The target is an SDR family oxidoreductase from Hyphomicrobiales, possibly a single domain of it.

Target sequence: MRAGIAVLAKHLADTLSGGGVRVNVVAPGYFDTGRVHKRIEALIVDEGLNRDAAIHRVASANPFGRIGTADELAELVGIIVGDRARYLNGTTIVIDGGSSSLVI

Starting minibinder: SSSLINAPFNQLRFSADGRPVSAPVSDSDEGVFARVLMDPDGQPIVFLAYAPKKKVAKKIEEIFKEAEENGDDLETILKKLYRDLKKILQ

Modelled complex:
Amino acid sequence: MRAGIAVLAKHLADTLSGGGVRVNVVAPGYFDTGRVHKRIEALIVDEGLNRDAAIHRVASANPFGRIGTADELAELVGIIVGDRARYLNGTTIVIDGGSSSLVI
Amino acid sequence: SSSLINAPFNQLRFSADGRPVSAPVSDSDEGVFARVLMDPDGQPIVFLAYAPKKKVAKKIEEIFKEAEENGDDLETILKKLYRDLKKILQ
Repeated sequence: MRAGIAVLAKHLADTLSGGGVRVNVVAPGYFDTGRVHKRIEALIVDEGLNRDAAIHRVASANPFGRIGTADELAELVGIIVGDRARYLNGTTIVIDGGSSSLVI
Repeated sequence: SSSLINAPFNQLRFSADGRPVSAPVSDSDEGVFARVLMDPDGQPIVFLAYAPKKKVAKKIEEIFKEAEENGDDLETILKKLYRDLKKILQ
């Protein structure tokens, strides 16, 4: 499924390269954003966890034991789309603190 | 907390040097496009495009606006991008 997105992003990058277009994908883990906040609230409401326990549940998904910051994700996104990464095209970049075992 | 990634991601803009800006860019000549999309398993991905030509950037915006209005899935969005941008770039 994420591999299918990577193949499609690669094909799109190949097709559009003639116009100076670059296409890349980021596959994020849990970051301190609205989606993670909603996940934490669901754990509290639906499973009866206190906030610290709900945060711990989400944070323990990766070897760092923490949720990524919004700035960490935004900085990566900014590099990928900007002039500092003009040779980066057609790739998928996982940023998740090591939480997934991404296999082919 | 300040959210640069989730639903507000459609509001993100980046300068040509890749730094985020606080307001939407009204000039399509900068050509930076970032959208949070859901894969078939419901996992978020961030689709990133740099399209320096105004006509290309405008078409990308149109395809995503239409996708939001129609509820297009990821496969449909990508097919439209392939088809329509290929025609523009000739």

Every structure and outcome here is computed, and none has been confirmed by experiment.

Is predicted binding lost with the binder swaps I45M/F47Q/L48Q? Yes, it falls sharply, and no reliable pose emerges. In the binder's second strand, I45 rests on the target's I5 and V25, F47 on L12 and V23, and L48 on V77, I80 and V81. Polar glutamines probably suit these greasy surfaces poorly, though the three swaps can't be judged separately.

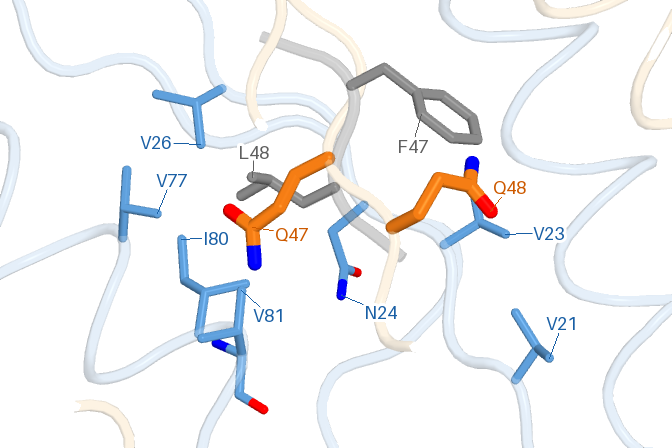
L48Q and F47Q near target V23, V77, I80 and V81, with old side chains gray, new ones orange and target residues blue. In every panel, a dashed line is a polar contact in that particular model; the text follows the consensus of the predictions, so the two can differ.

Does L78F leave predicted binding unchanged? No, it goes up. From the binder's third helix, leucine reaches the target's L8, while phenylalanine also covers A9 and L12. The larger ring seems to fill more of this hydrophobic helix face, and the variant becomes the best design so far.

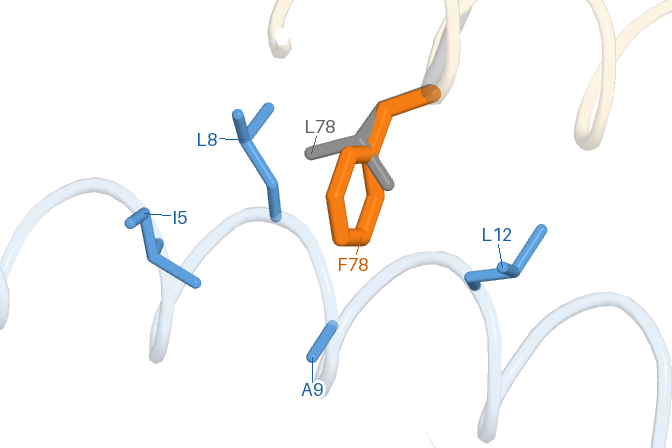
L78F beside target I5, L8, A9 and L12.

Assume L74V/L81A were introduced. Is binding predicted to drop? Yes, steeply. Both positions, on that same binder helix, still touch their target partners, I5 and L12 respectively, and binder E75 picks up L8. The contacts alone don't explain the loss, but smaller side chains may pack more loosely.

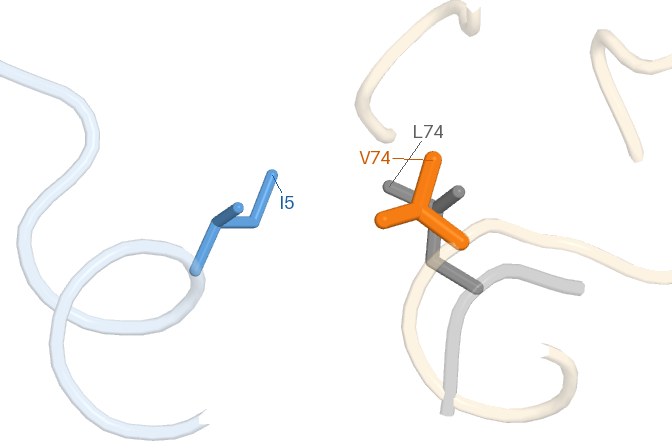
L74V beside target I5.

Does F47M push the expected affinity up or down? Down, a long way. The pose shifts, and methionine leaves the target's L12 and V23 to take up contacts L48 had made, including V77, I80 and V81. Binder I45 also loses target I5. The strand appears to slip out of register without the ring to anchor it.

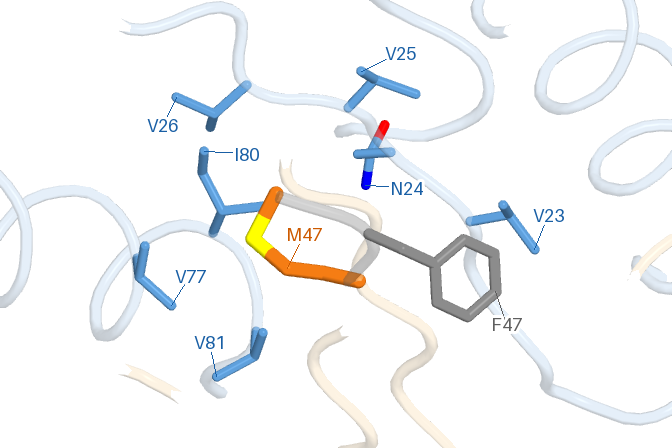
F47M with target N24, V26, V77, I80 and V81.

Is A16S/Y50Q/Y82K an upgrade? Yes, a predicted upgrade, and all three swaps carry forward. Binder position 16, in a loop, has no steady target contact either way. Q50 keeps the strand's backbone hydrogen bond to target R22, but packs against V81 instead of R22. On the helix, K82 retains target H11 and T15 and adds L12, plausibly through its long carbon chain. Elsewhere, binder E30 forms a salt bridge with target R86. No one swap can claim the gain.

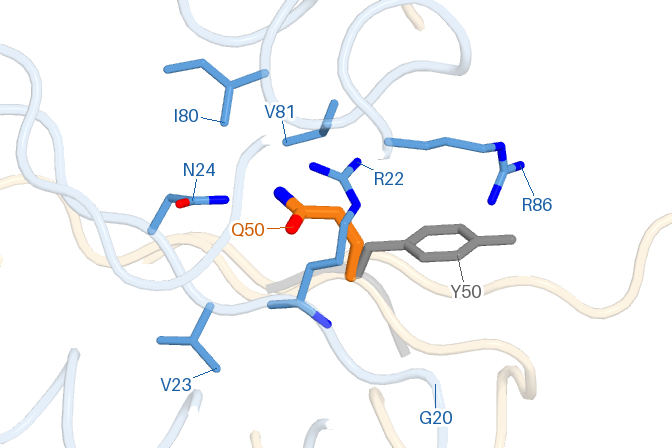
Y50Q near target R22, V81 and R86.

Is modelled binding lost with V46A/L48A/Q50R? Yes, it declines heavily. The strand keeps its backbone hydrogen bonds and A46 still touches target V26, but A48 no longer reaches V77, I80 or V81. R50 pairs with target D83, yet also sits near the positive R22 and R86, and binder E30 loses its salt bridge. Lost packing and charge repulsion may both contribute.

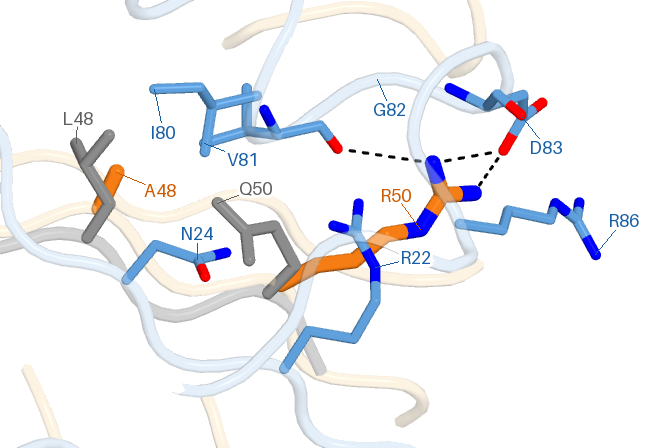
Q50R and L48A near target R22, I80, V81, D83 and R86.

Does E30H/L48V leave computed binding where it was? No, it goes down, and the pose shifts. Histidine in the binder loop gives up the salt bridge to target R86, although it also removes a negative charge near D83. The shorter V48 holds target V77 and I80 but misses V81. Either lost contact could matter.

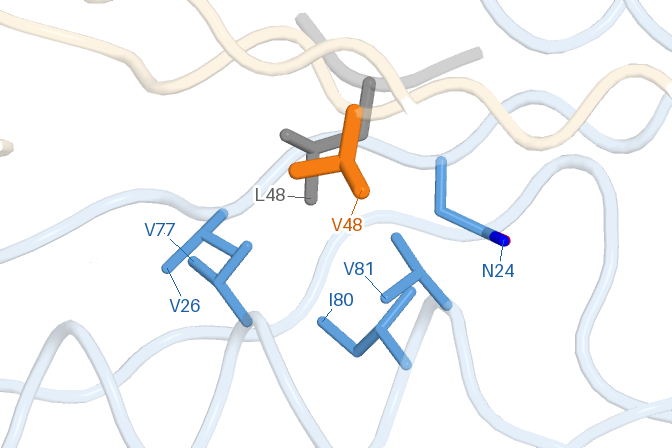
L48V near target V77, I80 and V81.

Suppose we introduce D29F. Is binding predicted to drop? Yes, substantially. Neither side chain at this binder loop position steadily touches the target, so no direct contact explains it. The neighboring E30 loses target R86, and binder K82 loses L12, which suggests an indirect effect, perhaps through the loop's shape.

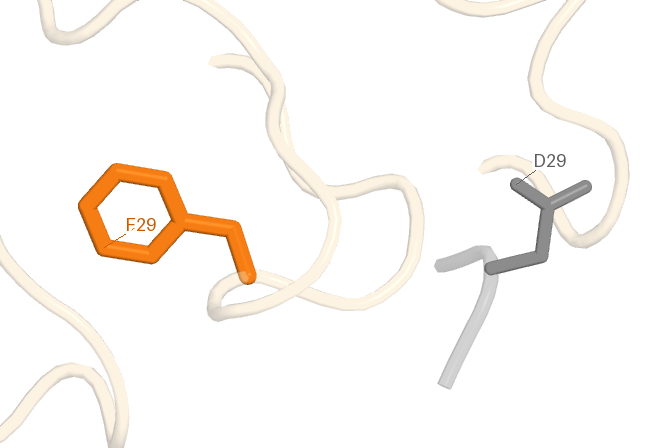
D29F, with the old binder laid onto the new pose and no target residue near enough to draw.

Which way does L48F move the predicted affinity? Down. Phenylalanine keeps leucine's contacts with target V77, I80 and V81 and extends to N24 and V26, while binder V46 loses its packing on V26. In this setting the ring may crowd its neighbor, so touching more residues need not mean fitting better.

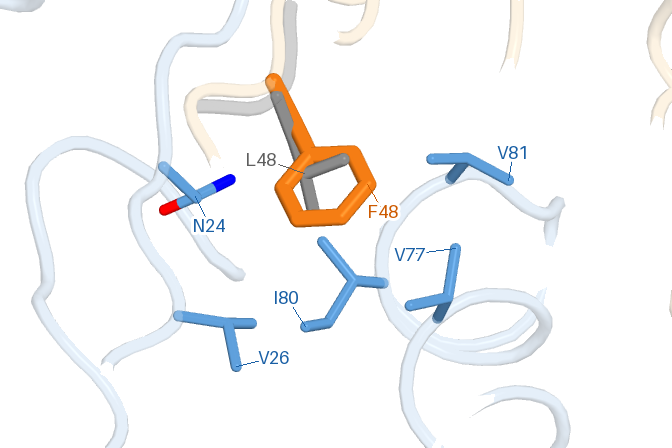
L48F among target N24, V26, V77, I80 and V81.

Is L48F/P52K/F78H an upgrade? No, it is a large predicted downgrade, with no dependable pose. Lysine replaces a binder loop proline that lay against target G20 and V21, and histidine puts a more polar ring where F78 covered L8, A9 and L12. L48F alone costs less, so one or both of the other swaps probably add to the damage.

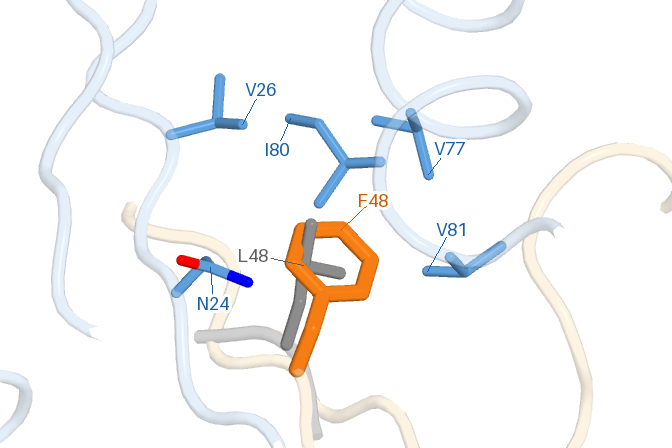
L48F with target N24, V26, V77, I80 and V81.

Is predicted binding lost with L37H/M38Q/F47Y? Yes, it falls so far that the binder's placement is uncertain. In the binder's first strand, L37 sits on target I5, while M38 only grazes I5 and R35. Both become more polar, and F47 gains a hydroxyl where it had met the nonpolar L12 and V23. That plausibly works against hydrophobic packing, but the blame can't be divided.

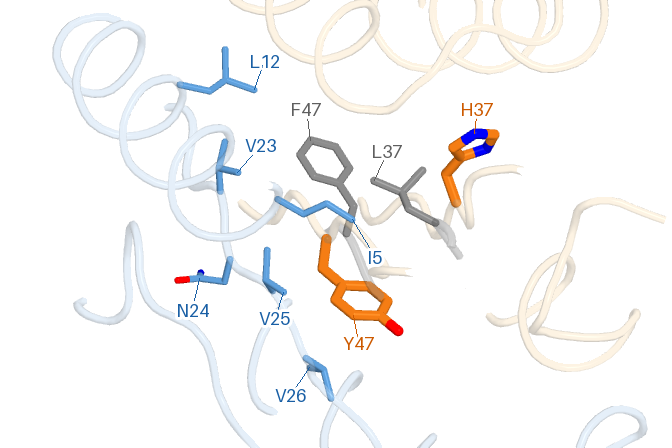
F47Y and L37H near target I5, L12 and V23, with the variant laid onto the earlier design's pose.

Does F47A leave modelled binding unchanged? No, it plunges, and no convincing complex forms. Alanine is nonpolar, but its methyl group can hardly fill the space the ring occupied against target L12 and V23. This single swap points to F47 as an anchor.

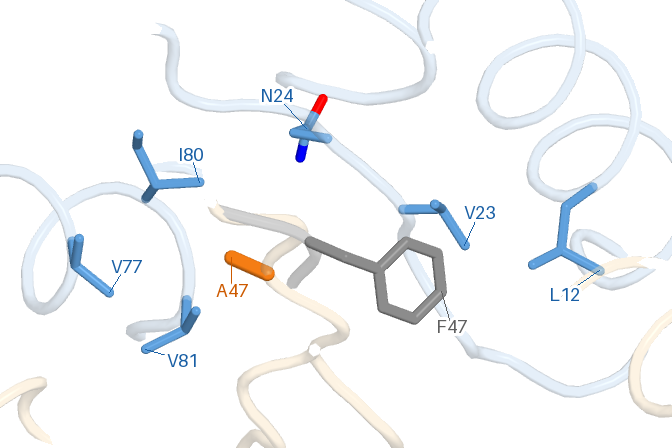
F47A near target L12 and V23.

Assume I45Y/V46I were introduced. Is binding predicted to drop? No, it's predicted to rise, and this becomes the best design so far. Y45 keeps target I5 and V25 and reaches A27. I46 preserves the backbone hydrogen bond and packing with target V26 and adds L73. Both side chains suit a strand and seem to extend its hydrophobic coverage, though their separate shares are unknown.

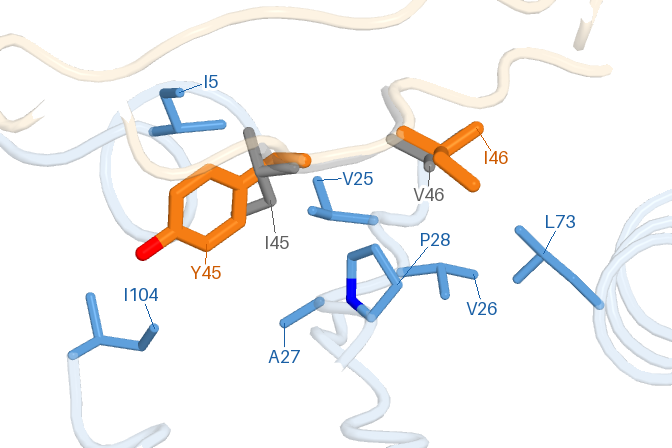
I45Y and V46I with target I5, V25, V26, A27 and L73.

Would you expect D17T/L37P/F47R to push affinity up or down? The prediction is far down, without a trustworthy pose. Binder D17 is a loop residue with no steady target contact. Proline may distort the strand where L37 met target I5, and arginine brings a charge to the site F47 filled against L12 and V23. Either could be enough.

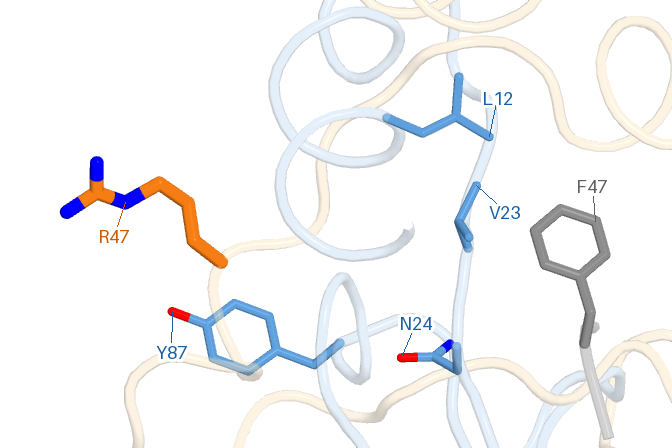
F47R near target L12 and V23, with the variant laid onto the earlier design's pose.

Is L48F an upgrade now that the binder carries Y45 and I46? No, it is more of a predicted sidegrade, and leucine stays. The ring again adds target N24 and V26 to V77, I80 and V81. This time binder position 46 keeps its hold on V26, and Q50 gains a hydrogen bond to target R22. The cost of the ring apparently depends on its neighbors.

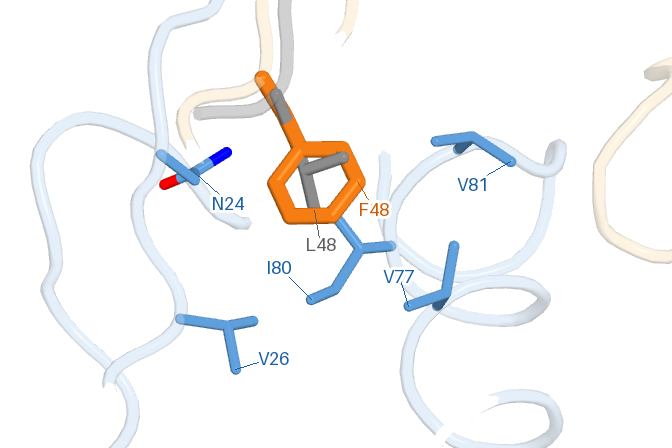
L48F beside target N24, V26, V77, I80 and V81.

Is predicted binding lost with F47Y alone? Yes, severely, and again no reliable pose appears. Tyrosine adds only a hydroxyl to the ring that packed against target L12 and V23. The likely reading is a snug, nonpolar site with neither room nor a partner for that group.

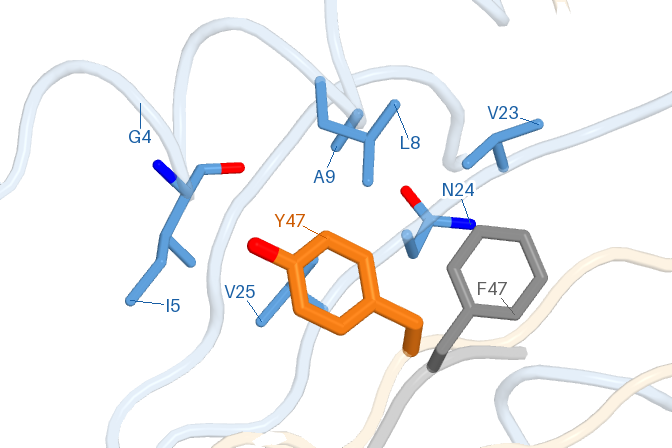
F47Y near target I5, L8, V23 and V25.

The best design overall comes from the I45Y/V46I step. It carries A16S/I45Y/V46I/Y50Q/L78F/Y82K and is predicted to bind far better than the start, with a confidently modelled interface.

Final sequence: SSSLINAPFNQLRFSSDGRPVSAPVSDSDEGVFARVLMDPDGQPYIFLAQAPKKKVAKKIEEIFKEAEENGDDLETIFKKLKRDLKKILQ

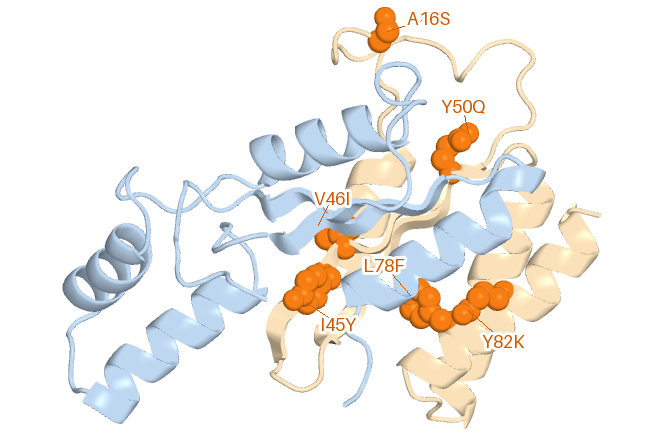
The final complex, with the target pale blue, the binder pale orange and side chains that differ from the start as orange spheres.

For this target, the predictions favor a binder strand whose positions 46, 48 and 50 pair with the backbone of target V26, N24 and R22, with hydrophobic side chains on both faces. Binder position 47 needs phenylalanine against L12 and V23: methionine, alanine and tyrosine each fare far worse on their own. Position 48 prefers leucine against V77, I80 and V81, with phenylalanine at best a match. Tyrosine at 45 and isoleucine at 46 do well together.

On the binder helix, the models favor phenylalanine at 78 over target L8, A9 and L12, and full-sized leucines at 74 and 81. Q50 and K82 have support only as part of a group. It looks safest to preserve binder D29 and E30, with the salt bridge to target R86, and to avoid shrinking the central hydrophobic side chains or replacing them with polar or charged ones.